A nanobody against a DUF465 domain-containing protein from Terriglobus

Target sequence: MQKPAKVQDKYYLKSLHEEIALFDRKLAHLAKYEVFASEAERDAAIGKMETKRATLARTAQKLVEDGIEFHPSELPRSLRTQTESTENANIA

Starting nanobody (both chains are numbered sequentially, without an antibody numbering scheme): QVQLVESGGGLVQSGDSLRLSCTASGRTFSPDLLGWYRQAPGKRRELVADITPTGIADYADSVKGRFTISRDNTKDTVYLQMNSLKPEDTAVYYCNARKLYSGEDYWGKGTQVTVSS

Folding the sequences together gives this model.
Amino acid sequence: MQKPAKVQDKYYLKSLHEEIALFDRKLAHLAKYEVFASEAERDAAIGKMETKRATLARTAQKLVEDGIEFHPSELPRSLRTQTESTENANIA
Amino acid sequence: QVQLVESGGGLVQSGDSLRLSCTASGRTFSPDLLGWYRQAPGKRRELVADITPTGIADYADSVKGRFTISRDNTKDTVYLQMNSLKPEDTAVYYCNARKLYSGEDYWGKGTQVTVSS
């Protein structure tokens, strides 16, 4: 017997968030520690990972828009990171 | 544009309670995540609590058991009930609303909460 579609989607959404978090960590490692022969090779590697992450994010976005349940604690840190610059932000 | 307006801050004594409110105005906006952040003098802004459209909440360890986040979908309003307040809770509290994947990220102007010892 198959699980109800909504329960399967919840687990799928969680797995997408985990995979996005994995790409976030790979990108941070690449930016900080990897050595490339050229700027062009570095940019290509970053771009490839960003494209893969964007594909996962589009799929996750659709599930969220469809009302699939998620916990804020399962979100990639990049999706909960506050920005410091808005017109009304108290930066001081 | 979406504007977030906080209210309910003030000066209270240690052990008191406060309830913060944040109401969205402007165009219709269906955020994926509503939350409260705070910034004390000389410190970085930190997450206090956030909540999903289905009512699932998460809290900073320092406020678990004392603060409760909730939302009223009929009023486009998010609340933070702050009980057993401590001087360490003194900060400007900011409301935040965001779409996780579209880049929309809105902040209120903040409301001061001061807890005297």

All structures and binding outcomes here were computational predictions, and none was measured.

1. The first substitution was L100D, in CDR3 of the binder, where the leucine rested against target residues F70, L75 and L79. Predicted binding was greatly reduced, and the starting sequence remained the parent. The mutant could not be placed on the target with confidence. A carboxylate among these nonpolar side chains would have had to shed water with no charged partner in return, which probably explained the loss.

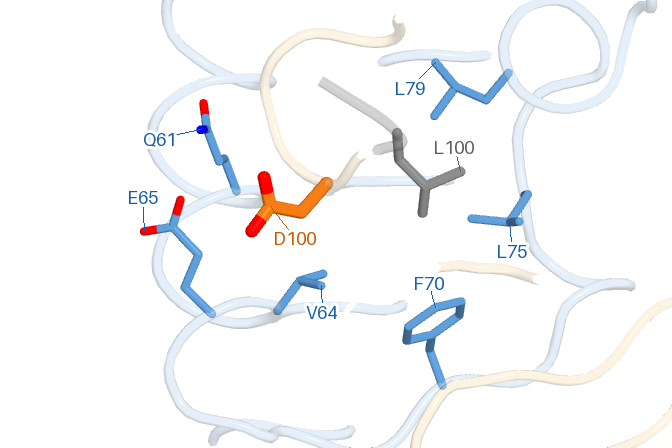
L100D overlaid on the parent's pose near target F70, L75 and L79, with the old side chain in gray, the new one in orange and target residues in blue. In every panel, a dashed line is a polar contact in that particular model; a bond that most other predictions lack is treated as absent in the text.

2. Y101R replaced the next CDR3 residue, a tyrosine that hydrogen-bonded to target H17 and lay against A57, A60, Q61 and L79. The mutant showed a large reduction in predicted binding and was dropped. No reliable complex emerged. Arginine can donate hydrogen bonds, but its flexible, charged side chain was presumably a poor stand-in for a ring that covered helical surface while presenting a hydroxyl to the histidine.

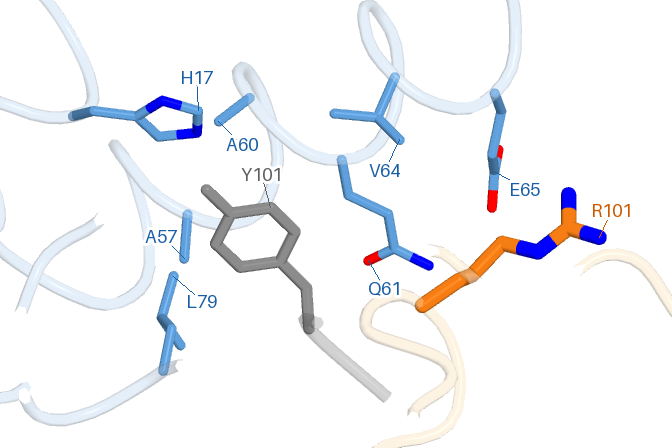
Y101R overlaid on the parent's pose, with target H17, A57, A60, Q61 and L79.

3. In CDR1, L33F put an aromatic ring in place of a leucine that touched target P72. Predicted binding fell steeply, so the parent sequence was kept. The mutant's position on the target was uncertain, leaving no contacts to interpret. Since both residues are hydrophobic, the likelier problem was shape, with the broad, rigid ring failing to fit where leucine had.

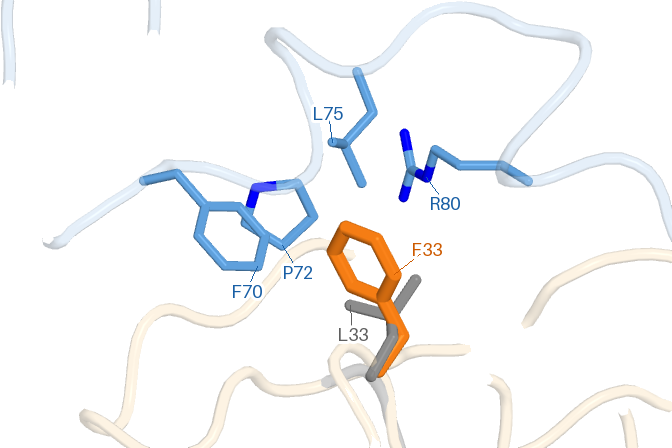
L33F overlaid on the parent's pose beside target F70, P72, L75 and R80.

4. D58N exchanged an acid for its amide in CDR2. The binder's D58 had contacted target P72 and formed a salt bridge with R80. This substitution sharply reduced predicted binding and was not retained. No dependable binding mode was found. Asparagine is nearly the same size as aspartate, so the result pointed to the negative charge facing R80 as the missing feature.

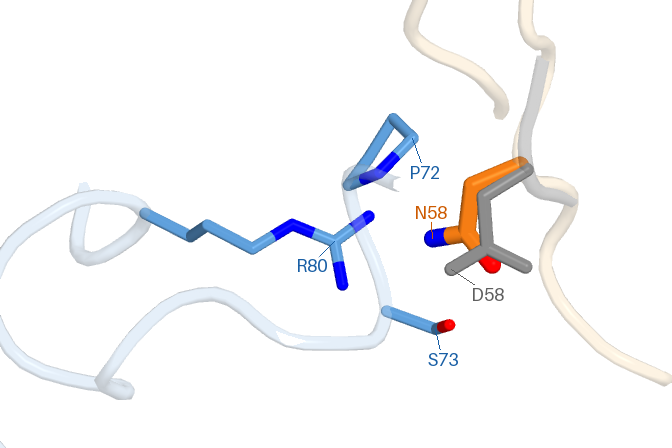
D58N overlaid on the parent's pose near target P72, S73 and R80.

5. T52I altered a CDR2 threonine that sat against target F70 and P72. Predicted binding was essentially unchanged, and the parent sequence stayed as it was. I52 kept those contacts and also reached target E69. Elsewhere, binder T54 met E69, binder D58 met S73, and the backbone of binder A57 hydrogen-bonded to H71. The site seemed to accept either β-branched side chain, with no net benefit from the added contacts.

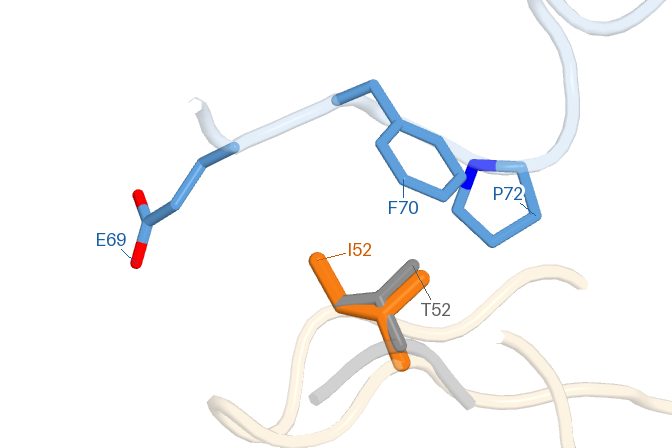
T52I with target E69, F70 and P72.

6. T54Q lengthened a CDR2 residue that only grazed G67 and E69 in a target loop. The mutant had improved predicted binding and became the parent sequence. Q54 hydrogen-bonded to the backbone of target G67 and lay along E69. Glutamine's extra reach probably let its amide find a backbone group that the short threonine could not engage.

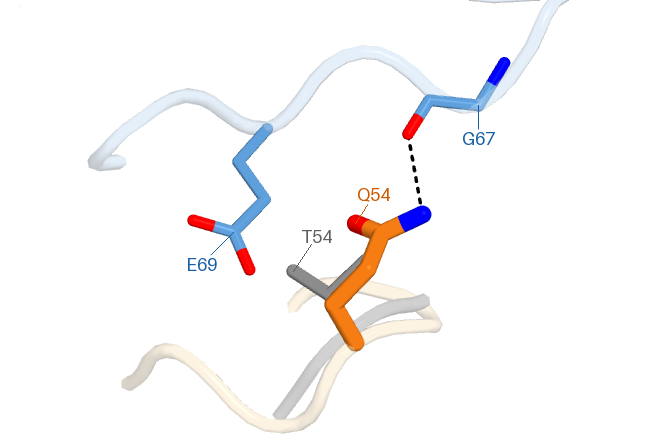
T54Q beside target G67 and E69.

7. On the T54Q parent, I56D changed a CDR2 isoleucine that leaned on target E69 and H71. There was a large reduction in predicted binding, and I56 was kept. The prediction gave no trustworthy arrangement of the two chains. Aspartate removed nonpolar surface and would have brought a negative charge close to E69, and both effects may have contributed.

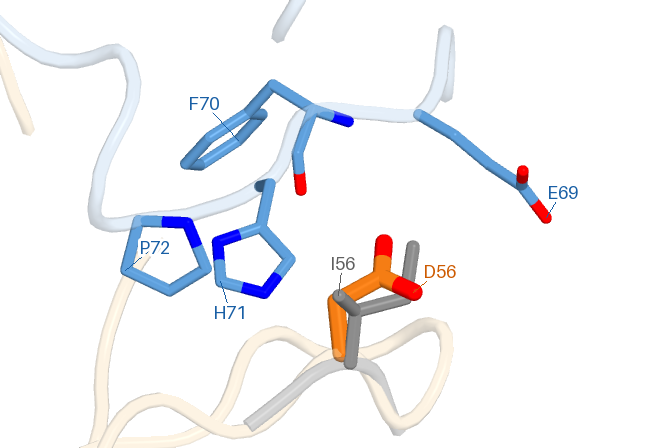
I56D overlaid on the parent's pose, with target E69, F70, H71 and P72.

8. I56T tested a small, neutral, polar residue in place of the same isoleucine against target E69 and H71. Predicted binding was reduced, though less severely than with aspartate, and the parent sequence was retained. T56 hydrogen-bonded to E69 and still touched H71. The new bond apparently did not repay the loss of hydrophobic bulk, so both mutants suggested that this position benefited from covering the target loop with a nonpolar side chain.

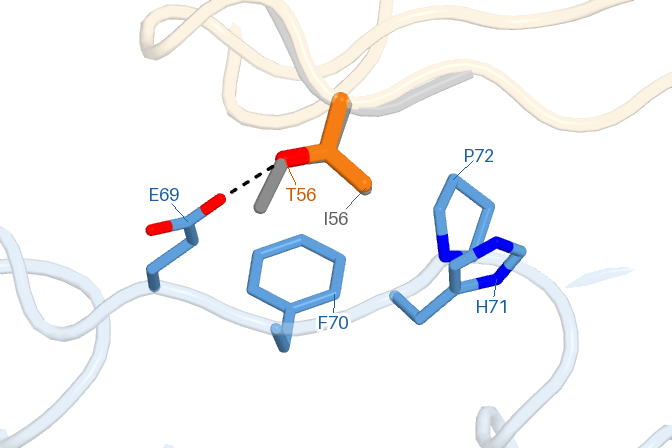
T56 in place of I56, next to target E69 and H71.

9. D50I removed another CDR2 acid, one that touched target P72 and was salt-bridged to R80. The substitution left predicted binding about the same and was not carried forward. I50 lay against both P72 and R80. Binder D32 gained a hydrogen bond to target Q61, K99 gained a salt bridge to E65, and I56 reached P72, while binder L33 lost P72 and Q54 lost its contact with E69. These changes may have balanced out. With binder D58 still present, the charge at position 50 appeared dispensable.

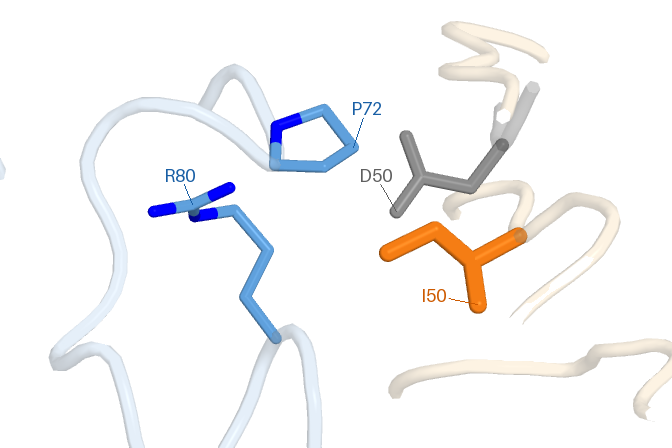
D50I with target P72 and R80.

10. D32L made a CDR1 position hydrophobic, replacing an aspartate that abutted target V64. Predicted binding improved, and the parent sequence now carried T54Q and D32L. L32 itself had no persistent contact with the target. Instead, the nanobody shifted, bringing its P31 against Q61, V64 and E65 on a target helix. Binder L33 left P72, and Q54 lost its hydrogen bond to G67. The benefit was probably indirect: removing a charge from beside the nonpolar V64 may have let CDR1 settle differently on the helix.

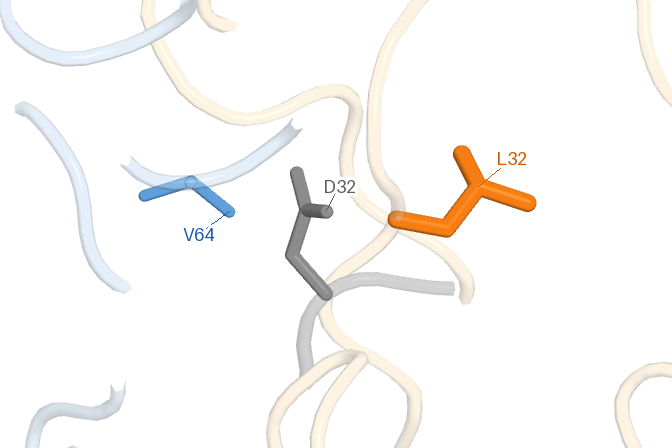
D32L near target V64.

11. Also in CDR1, S30V replaced a serine that made only glancing contact with target Q61. No appreciable change in predicted binding followed, so S30 stayed. V30 made fuller contact with Q61, and binder D105 came against target T81. The position seemed peripheral, and a little nonpolar surface beside a polar glutamine probably offered little.

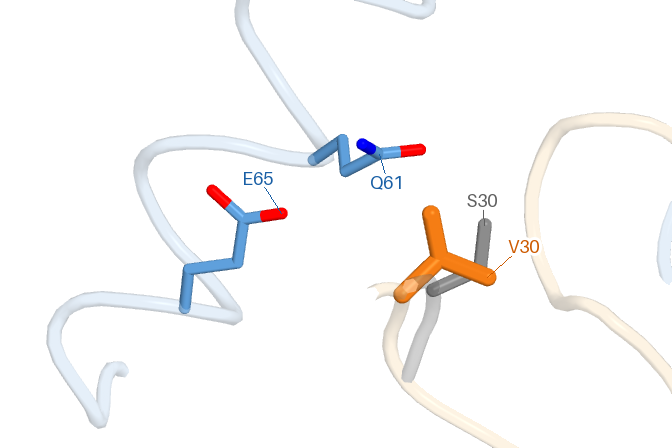
S30V with target Q61 and E65.

12. D58V returned to the binder aspartate that, in the current parent, touched target H71 and P72 and paired with R80. The mutant's predicted binding was reduced, and it was set aside. V58 kept the H71 and P72 contacts but could not form the salt bridge. Binder D50 also lost both R80 and P72, and the backbone hydrogen bond from binder A57 to H71 disappeared, although R98 gained one to the R80 backbone. D58 thus appeared to help hold the target arginine within reach of CDR2.

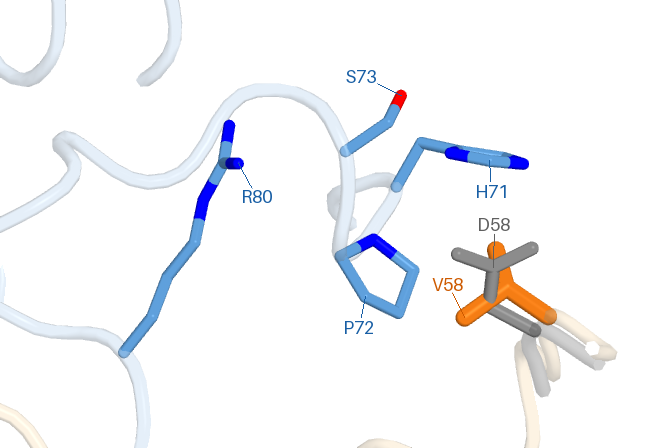
D58V beside target H71, P72, S73 and R80.

13. L100I moved the branch point of the CDR3 leucine, which at this stage contacted target F70 and L75. Predicted binding was improved, and L100I joined T54Q and D32L in the parent sequence. I100 touched only L75, so the contacts did not explain the gain. The β-branched isomer may have fitted better or steadied the loop, while preserving the nonpolar character that aspartate had lacked.

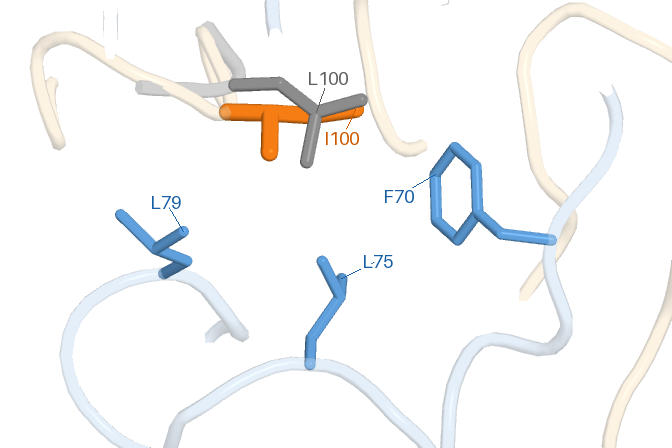
L100I with target F70, L75 and L79.

14. Y101F removed just the hydroxyl of the CDR3 tyrosine. In the parent, Y101 touched and hydrogen-bonded to target H17, and it also covered A57, A60, Q61, V64 and L79. The result was a large reduction in predicted binding, and the tyrosine was kept. F101 retained the other contacts but lost H17 entirely. This singled out the hydroxyl's bond to H17 as the likely requirement. Together with Y101R, it suggested that neither a ring nor a hydrogen-bond donor was enough alone.

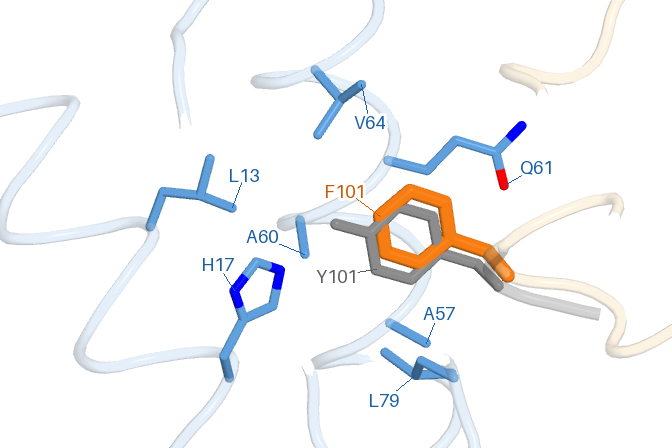
Y101F among target H17, A57, A60, Q61, V64 and L79.

15. L33V shortened the CDR1 leucine, which now lay against target R80. Predicted binding was strongly reduced, leaving the parent sequence in place. V33 did no more than brush target F70 and L75. CDR3 contacts also changed: binder I100 met F70, Y101 met I20 and made a backbone hydrogen bond to target R53, and R98 lost its bond to the S78 backbone. With both a larger and a smaller hydrophobic residue faring badly, position 33 appeared to need leucine's particular size and shape.

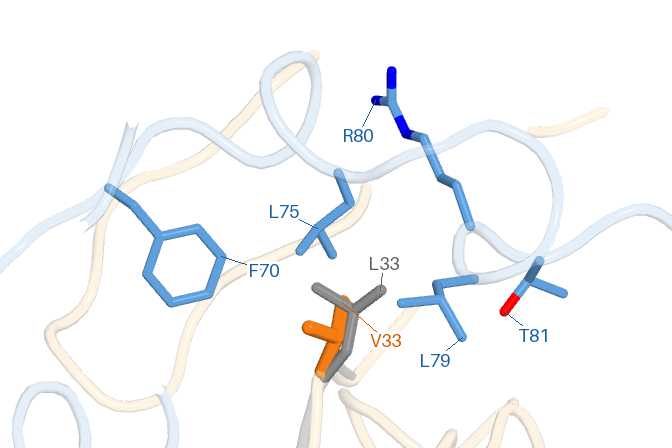
L33V near target F70, L75 and R80.

16. R98D reversed a charge in CDR3. The binder's arginine had hydrogen-bonded to the backbone of target S78 and L79 and stretched along L79, R80 and T81. Predicted binding dropped by a wide margin, and the mutant was discarded. D98 bonded only to T81, through that residue's backbone and side chain. Binder I100 gained target F70, but L33 lost R80, I56 lost F70, and A57 lost its backbone bond to H71. Arginine's long reach and hydrogen-bond donors probably suited the backbone carbonyls at the end of this short helix, which aspartate could not satisfy.

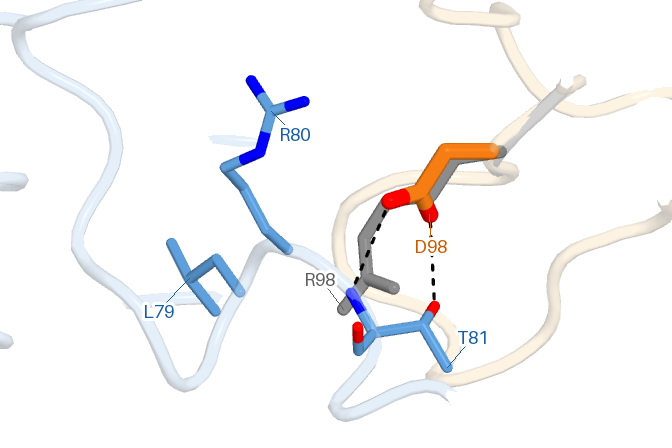
R98D near target L79, R80 and T81, with the parent binder overlaid on the mutant's pose.

17. D58Q offered a longer, neutral side chain in place of the CDR2 aspartate that contacted target H71 and P72 and was salt-bridged to R80. It reduced predicted binding and was not adopted. Q58 touched only P72. Binder D50 again lost P72 and its salt bridge to R80, and L33 also lost R80. New contacts from binder R98 to the R80 backbone, I100 to F70 and D105 to T81 did not compensate. Asparagine, valine and glutamine all lacked the charge and all fared worse, which supported a need for an acid here.

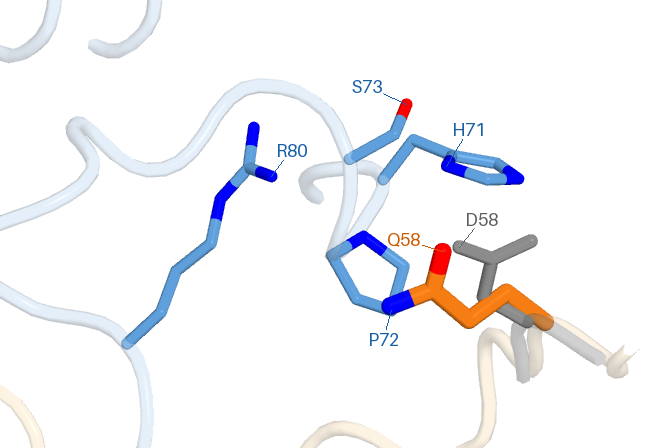
D58Q with target H71, P72, S73 and R80.

18. D105Q changed a CDR3 aspartate that hydrogen-bonded to target T81. Predicted binding was reduced, and the parent sequence was kept. Q105 only skimmed target Q82. Binder N96 also lost its hydrogen bond to T81, Y37 lost T83, and P53 lost F70, while I100 gained F70. The short carboxylate probably helped position T81 among the binder's polar groups in a way that the longer amide did not.

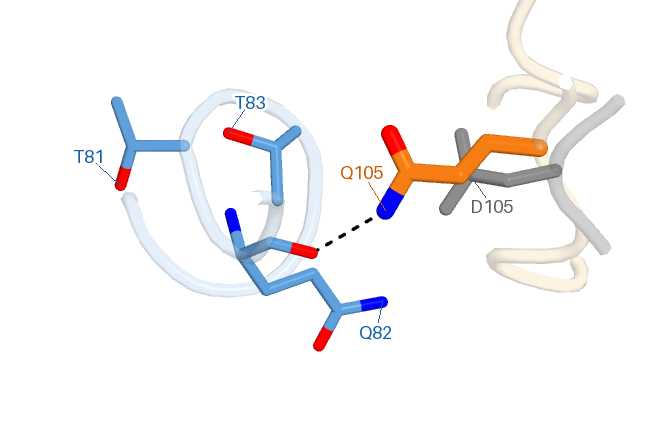
D105Q beside target T81, Q82 and T83.

The best design carried D32L, T54Q and L100I. Its predicted binding was greatly improved over the start, and its interface was modelled with confidence.

Final sequence: QVQLVESGGGLVQSGDSLRLSCTASGRTFSPLLLGWYRQAPGKRRELVADITPQGIADYADSVKGRFTISRDNTKDTVYLQMNSLKPEDTAVYYCNARKIYSGEDYWGKGTQVTVSS

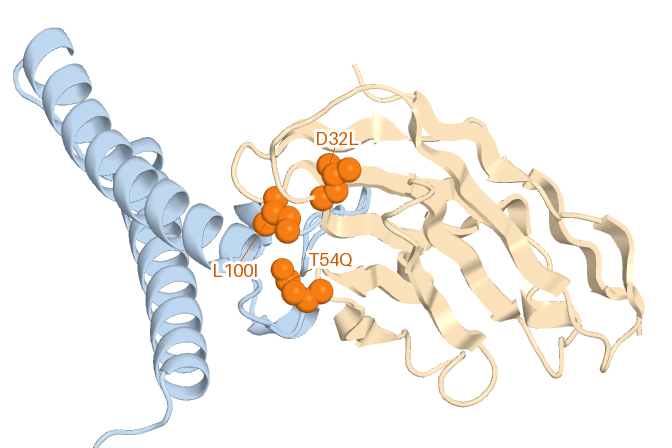
The final complex, with the target in pale blue, the binder in pale orange and the side chains that differ from the start as orange spheres.

Against this target, the predictions favored tyrosine at binder position 101, covering the helix from target A57 to V64 and bonding to H17. They favored arginine at 98 for the backbone of target S78 and L79, and aspartates at 58 and 105 for target R80 and T81. The preferred nonpolar residues were leucine at 33 and isoleucine at 56 and 100. Leucine at 32 seemed to help indirectly, while glutamine at 54 reached the target backbone, bonding to V64 in the final model. Binder positions 30, 50 and 52 tolerated the hydrophobic substitutions tried, without gain. The changes to avoid, by these predictions, were acids at 56, 98 or 100, threonine at 56, neutral replacements at 58, glutamine at 105, resizing L33, and losing the hydroxyl-bearing ring at 101.